Substitutions in a nanobody directed at a YhcH/YjgK/YiaL family protein

The site considered here, on a YhcH/YjgK/YiaL family protein from Eubacteriales, poses a problem of mixed chemistry. Nonpolar side chains lie among acidic, basic and amide groups on its strands and loops, so a binder must cover the former without depriving the latter of polar partners. All structures and binding outcomes described below are computed, and none has been measured.

The target sequence is: MLTTSLNLAPKYDYLAEKFQKAYAFLRRDDLAQLETGSHPIDGEDVVANVQRYTTMPKEQARFESHDRFFDIQFMVEGEELFGYVPRDLVSSEPYDAQNDMTFHAEPENPLAASYILLKKGDLAIVPPEDAHKPRCAAGEPKPVVKIVVKVRV

The starting nanobody is: QVQLVESGGGVVQPGRSLRLSCAASGSTSSIIIMGWYRQAPGKQRELVASIFVGSGEKNYADSVKGRFTISRDNSKNTMYLQMNSLKPEDTAVYYCYANAFVRGTGIVTYRRDYWGQGTQVTVSS

A model of the two together, with the target as the first chain:
């Protein structure tokens, strides 16, 4: 969540440009043919990570967050359950600065987390303030092709 | 990158035990999760057990709870699956699995899955 004064609000318009570059990339017709790995869009500020994996039982996945980037999690093929919880509602393991990663415990109250089905063409935008749990099976484990666009804060 | 090599498979009678080993090499400090999958003929590959390297948290498929134990020896970068009270339904190729960080563009990393070649476990009389 971003809050600012009206006079300072235009200072943050640069985020809209980075997101526009991300969305332009995600409109490509060849996403399913892209190789697994990193595809820079704008230097280190906007980077697409193409991922291929089989979903797992949600009890075996973990909540995570990132300090330095927004995630745009876009489903190219397949489906997954995508967990969400505000990061301040869960305990944090130590921050891994090398990988920009914090893992989180499950919330004490299971109703504090929300799970959303992401299908082909769906996306989730995850700010640093939110923990997310990807890779969860929506039934039986299934293969997915997913692109995570990292957008520098 | 990470390389995974399984060992310890074989043919055993029902009710016996086997211990699988998986040796990891390469960028082993980047590993987040290790685990075991299995695939029987005509079936989908299924997760049997996993362990989070940092926290040590372990998870098991319901079909193996109480019979199988996953463990890891950090000093040797080796993961084990102790399989007790084996049943014919446990017959499968067992694959070592790892999920690890990979350096992408600049400071951006991503996660990648790695698989061993598999080791056959056959439980028959």
């Amino acid at each position: 969540m971003l809050t600012t004064s009206l006079n300072l609000a235009p200072k943050y318009d640069y985020l809209a440009e980075k997101f526009q570059k991300a969305y332009a990339f995600l409109r490509r017709d060849d996403l399913a043919q892209l190789e697994t790995g990193s595809h820079p869009i704008d230097g280190e500020d906007v980077v697409a990570n193409v991922q291929r994996y089989t979903t797992m039982p949600k009890e075996q996945a973990r909540f995570e967050s990132h300090d330095r980037f927004f995630d745009i999690q876009f489903m190219v093929e397949g489906e997954e359950l995508f967990g969400y919880v505000p990061r301040d509602l869960v305990s944090s393991e130590p921050y891994d600065a090398q990988n920009d990663m914090t893992f989180h415990a499950e919330p004490e109250n299971p109703l504090a987390a929300s799970y959303i089905l992401l299908k082909k063409g769906d996306l989730a935008i995850v700010p640093p303030e939110d923990a997310h749990k990807p890779r969860c099976a929506a039934g039986e484990p299934k293969p997915v092709v997913k692109i995570v666009v990292k957008v520098r804060v | 990158q990470v390389q995974l090599v399984e060992s310890g498979g074989g043919v055993v009678q029902p009710g016996r035990s086997l211990r699988l080993s998986c040796a990891a090499s390469g960028s082993t400090s980047s590993i987040i999760i290790m685990g075991w999958y299995r695939q029987a003929p005509g079936k989908q590959r299924e997760l049997v057990a996993s362990i989070f390297v940092g926290s040590g948290e372990k998870n098991y498929a319901d079909s193996v709870k109480g019979r199988f134990t996953i463990s890891r020896d950090n000093s040797k970068n080796t993961m084990y699956l102790q399989m007790n009270s084996l049943k014919p339904e446990d017959t499968a190729v067992y694959y070592c699995y790892a999920n690890a960080f990979v350096r992408g563009t600049g400071i951006v990393t991503y996660r990648r899955d790695y698989w061993g070649q598999g080791t056959q476990v056959t439980v028959s009389s």

Numbering is sequential along each chain and follows no antibody scheme. Each step applies substitutions to the binder's parent sequence, the best design up to that point.

With I33T, F52W and S55N, the binder likely ranks above the parent sequence. In CDR2, W52 retains the phenylalanine's contact with target R62, and its larger ring also reaches target F103. N55 donates a hydrogen bond to target E93, which serine only grazed. Position 33 has no persistent contact in either form. The CDR2 contacts plausibly explain the gain, although neither is isolated, and all three substitutions are carried forward.

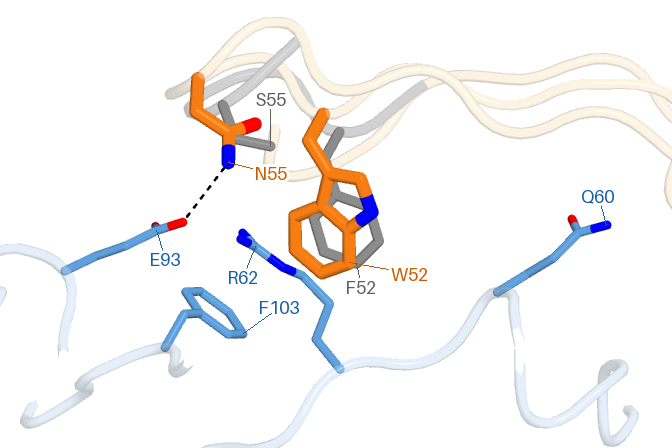
F52W and S55N near target R62, E93 and F103, with old side chains gray, new ones orange and target residues blue. Here and below, any dashes link polar atoms that lie close in one sampled model; the text counts only contacts that most of the models share.

Under K58I and G106T, the interface is predicted to become stronger. Position 58 in CDR2 stays clear of the target. In CDR3, where glycine merely brushed target E44, T106 hydrogen-bonds to it through both backbone and side chain. Binder T105 also bonds to E44, and binder I107 settles against target E44 and R152, although contacts with target P40 and K150 lapse. Donors gathered around the carboxylate may account for the improvement. Both substitutions are retained.

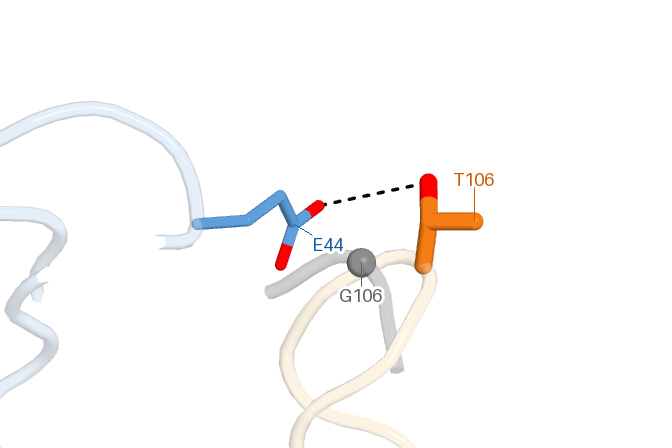
G106T beside target E44.

In comparison to the parent sequence, the binder carrying V108T, R111A and D113A shows a large loss of predicted affinity. No reliable complex is obtained. In the parent, these CDR3 residues have distinct roles: V108 covers target V47 and F69, while R111 and D113 form salt bridges with target E64 and R135, respectively. Both the added hydroxyl and the removed charges could be responsible.

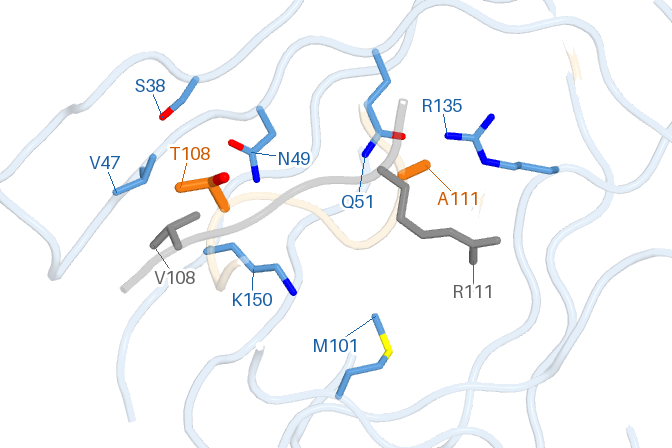
V108T and R111A, with target V47, N49, M101 and R135.

With G104Y and T105I in CDR3, the binder likely ranks far below the parent sequence. Y104 spreads over target S38, P40 and V47, where glycine scarcely met S38. However, I105 rests against target E44 without threonine's hydrogen bond, and binder T106 loses its backbone bond to E44. The added surface apparently fails to repay the disturbance around this acid.

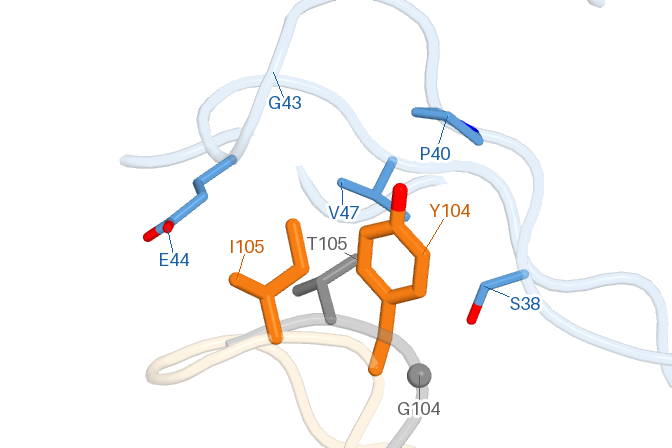
G104Y and T105I among target S38, P40, E44 and V47.

Under N99L and T109S in CDR3, the modelled interface becomes weaker. Binder position 99 remains only marginally in contact with target R135. S109 hydrogen-bonds to target N99 but lacks the backbone bond that T109 makes to target N49. Threonine's branched side chain may help hold the loop in an extended conformation against that strand.

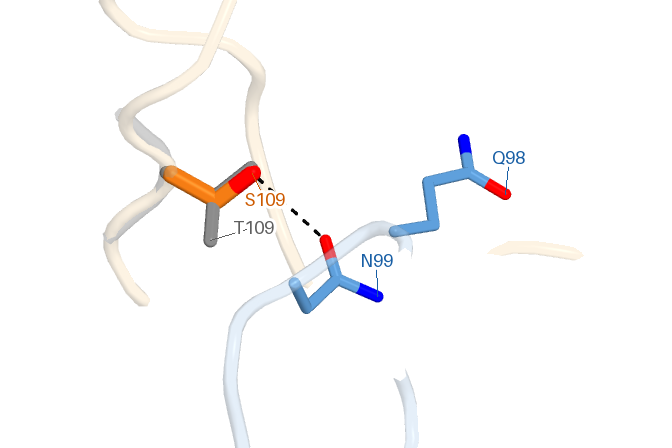
T109S beside target Q98 and N99.

Relative to the parent sequence, the binder carrying E57D, F101D and T106S shows a loss of computed affinity. In CDR2, D57 gives up a faint contact with target R62. In CDR3, D101 still meets target N99 but loses the ring's contact with target M101, and S106 keeps only the side-chain bond to target E44. Either CDR3 loss could contribute.

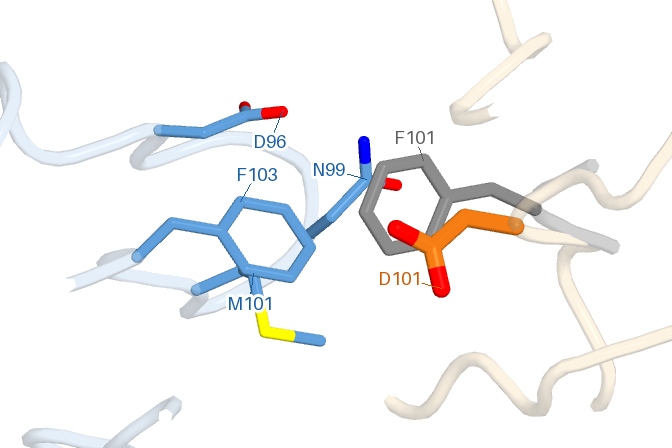
F101D near target D96, N99, M101 and F103.

With I107M, T109I and Y110R, the binder likely ranks far below the parent sequence. The prediction gives it no dependable placement. The parent's I107 lies against target E44, F69 and R152, its T109 bonds to target N49, and its Y110 covers target G37 and N49. With so much of CDR3 altered together, the cause cannot be assigned.

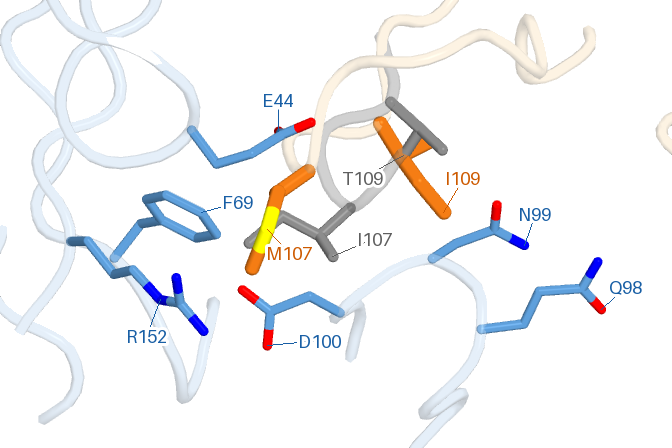
I107M and T109I overlaid on the parent's pose, with target E44, F69, N99 and R152.

Under N55D, I107L and R112E, the interface is expected to weaken. D55 forms a salt bridge with target R62, but sets a negative charge beside target E93, its former hydrogen-bond partner, which is probably unfavorable. L107 gains a backbone bond to target E44 while leaving target F69 and R152. In CDR3, E112 only skims target T36, and T109 loses its bond to target N49.

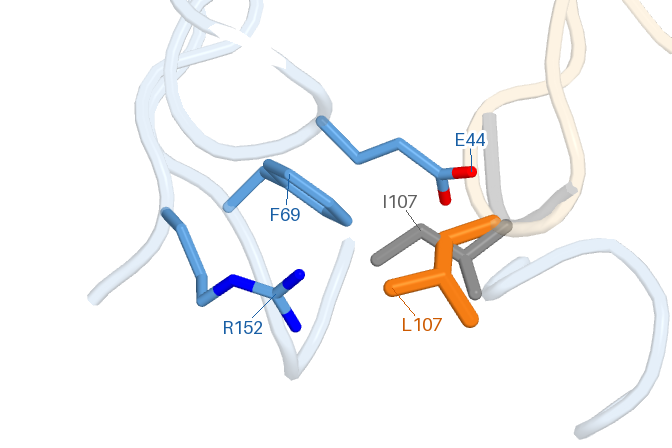
I107L with target E44, F69 and R152.

Compared with the parent sequence, the binder carrying W52Q, E57Y and T109H shows a large predicted loss of affinity. Q52 hydrogen-bonds to target R62 but gives up the ring's contact with target F103. Y57 hardly reaches target E59, and H109 exchanges the backbone bond to target N49 for glancing contacts. A new polar bond seems a poor replacement for these close fits.

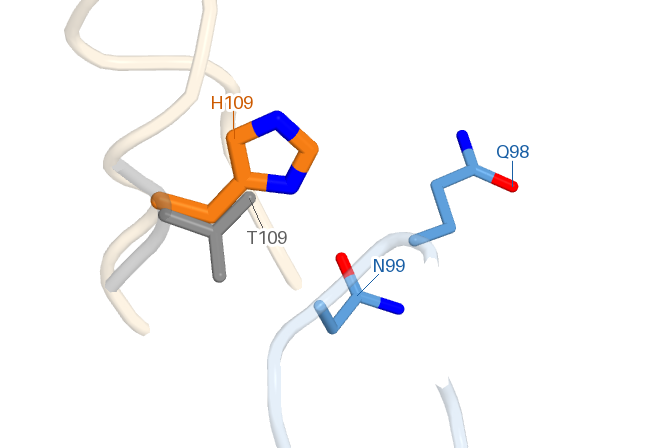
T109H beside target Q98 and N99.

With G104P and R111Y, the binder likely ranks below the parent sequence. Y111 hydrogen-bonds to target E64 and lies against target M101, removing a nearby like charge at target R135 but also the salt bridge to E64. P104 touches target S38 as lightly as glycine did, yet binder T106 loses its bonds to target E44, perhaps because proline constrains the loop.

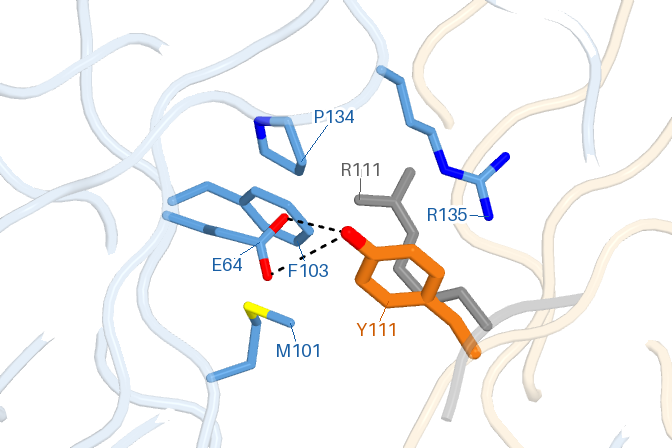
R111Y among target E64, M101, F103 and R135.

Under R103M, G104N and V108M, the predicted interface becomes much weaker. The binder finds no well-defined position. Methionine lacks the side-chain donors with which the parent's R103 can bond to the backbone of target Q98, and at position 108 it may fit target V47 and F69 less well than valine. Replacing glycine could further restrict CDR3.

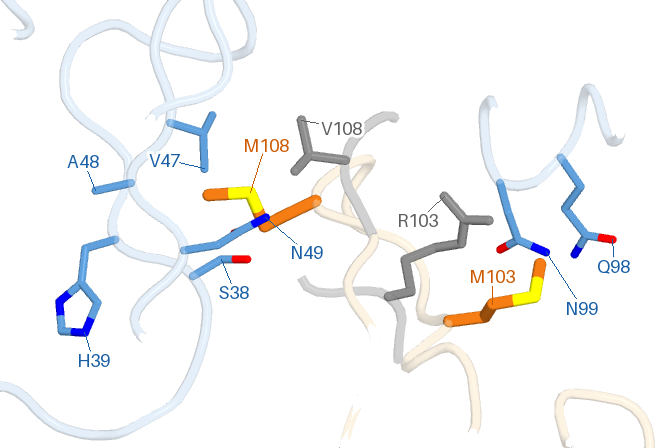
R103M and V108M overlaid on the parent's pose, with target V47, N49, Q98 and N99.

In comparison to the parent sequence, the binder carrying N99Y, F101R and I107F shows essentially no change in predicted affinity. Binder Y99 gains contact with target Y53 and R135, R101 loses target M101, and F107 preserves isoleucine's partners. Elsewhere, binder T33 bonds to target R135, while binder T106 loses its backbone bond to target E44. Gains and losses appear to cancel, and the parent is kept.

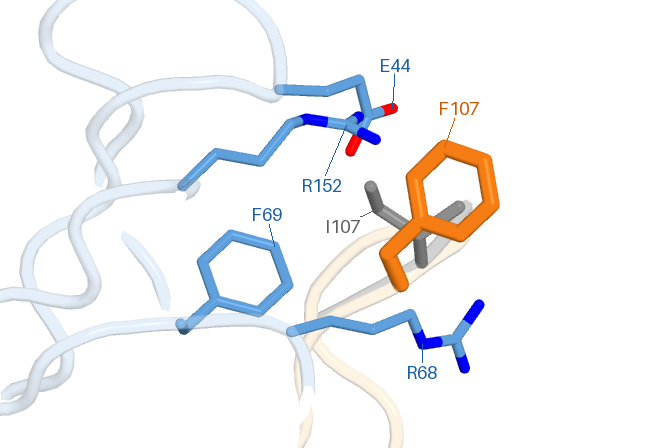
I107F with target E44, R68, F69 and R152.

With Y97P, V108N and Y110F, the binder likely ranks below the parent sequence. P97, at the base of CDR3, loses slight contacts with target M56 and R135, whereas F110 keeps tyrosine's partners. N108 hydrogen-bonds to target S38 and N49 but abandons target V47 and F69, and binder T109 loses its bond to N49. Uncovering the nonpolar patch is one plausible cost.

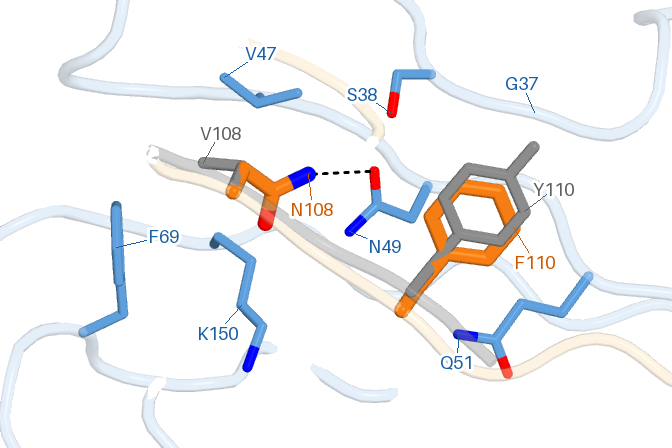
V108N and Y110F near target G37, V47, N49 and F69.

Under F101W, I107K and Y110K, the interface is expected to weaken greatly. No credible binding arrangement emerges. Lysine at binder position 107 would bring a positive charge toward target F69 and R152, and at 110 it removes the ring covering target G37. The effect of the bulkier W101 cannot be separated from these changes.

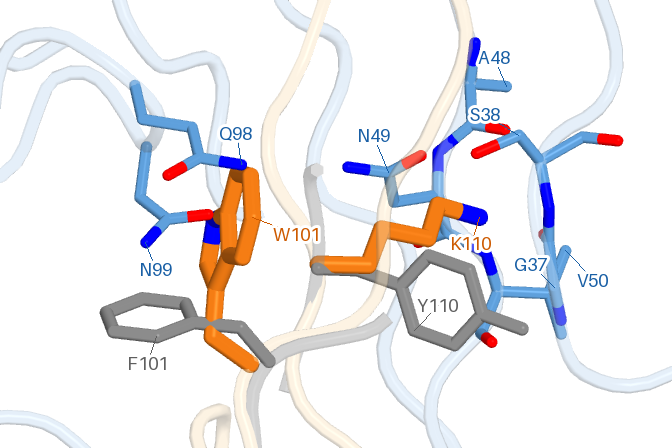
F101W and Y110K overlaid on the parent's pose, with target G37, N49, Q98 and N99.

Relative to the parent sequence, the binder carrying N55Y and V108A shows a large loss of computed affinity. Its placement is unresolved. Tyrosine replaces the compact amide bonded to target E93, and alanine may be too short to cover target V47 and F69. Each replacement of binder V108 accompanies a predicted loss, although none is tested alone.

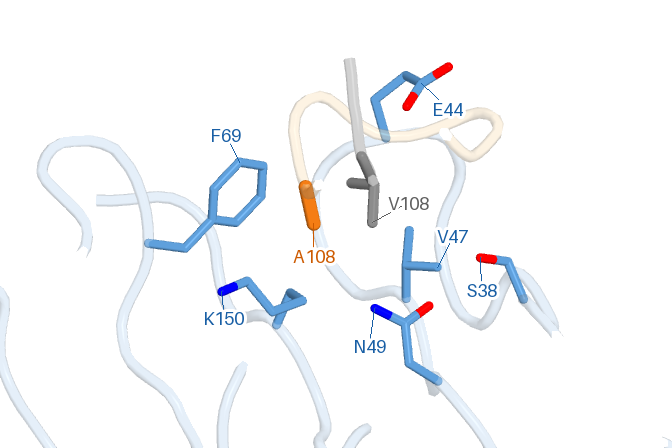
V108A overlaid on the parent's pose, with target V47, N49, F69 and K150.

With E57K, I107L and Y110W, the binder likely ranks above the parent sequence. W110 extends tyrosine's coverage of target G37 and N49 to T36. L107 adds a backbone bond to target E44 while keeping F69 and R152, although binder T106 loses its side-chain bond to E44. Binder V108 regains target K150, and K57 trades a faint contact with target R62 for one with E59. Since I107L also occurs in a design predicted to be weaker, its value may depend on context. All three substitutions are kept.

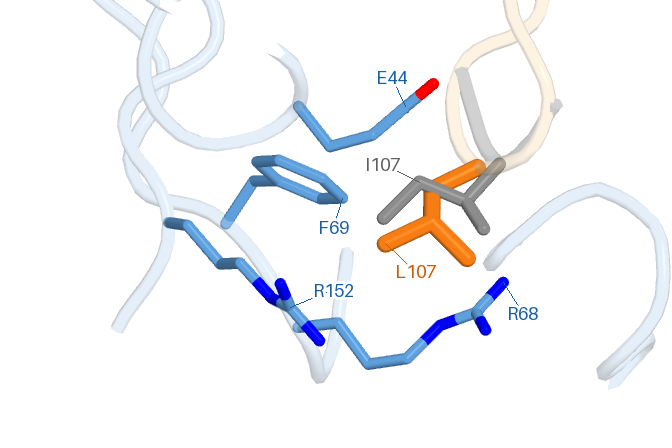
I107L near target E44, R68, F69 and R152.

The best design combines I33T, F52W, S55N, E57K, K58I, G106T, I107L and Y110W. It has a confidently modelled interface and is predicted to bind far better than the starting nanobody.

Its sequence is: QVQLVESGGGVVQPGRSLRLSCAASGSTSSIITMGWYRQAPGKQRELVASIWVGNGKINYADSVKGRFTISRDNSKNTMYLQMNSLKPEDTAVYYCYANAFVRGTTLVTWRRDYWGQGTQVTVSS

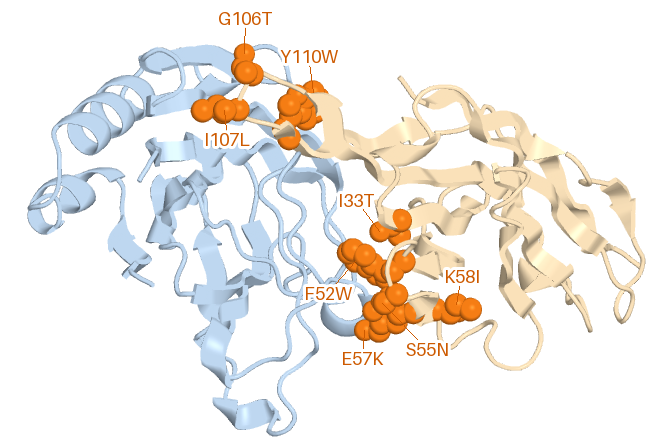
The final complex, with the target pale blue, the binder pale orange and substituted side chains as orange spheres.

The predictions favor an interface carried chiefly by CDR3. They suggest hydrogen-bond donors at binder positions 105 to 107 for target E44, a sizeable hydrophobic side chain at 107, valine at 108 over target V47 and F69, threonine at 109 with its backbone bonded to target N49, and a large aromatic ring at 110 over target G37. Around this core, the favored design keeps binder F101 against target M101, binder R103 bonded to target Q98, and the salt bridges from binder R111 and D113 to target E64 and R135. In CDR2, the predictions favor tryptophan at 52 against target R62 and F103, and a small neutral donor at 55 for target E93. Although these substitutions are assessed only in groups, they argue against replacing binder G104 or V108, putting a positive charge at 107 or 110, and placing an acid beside target E93.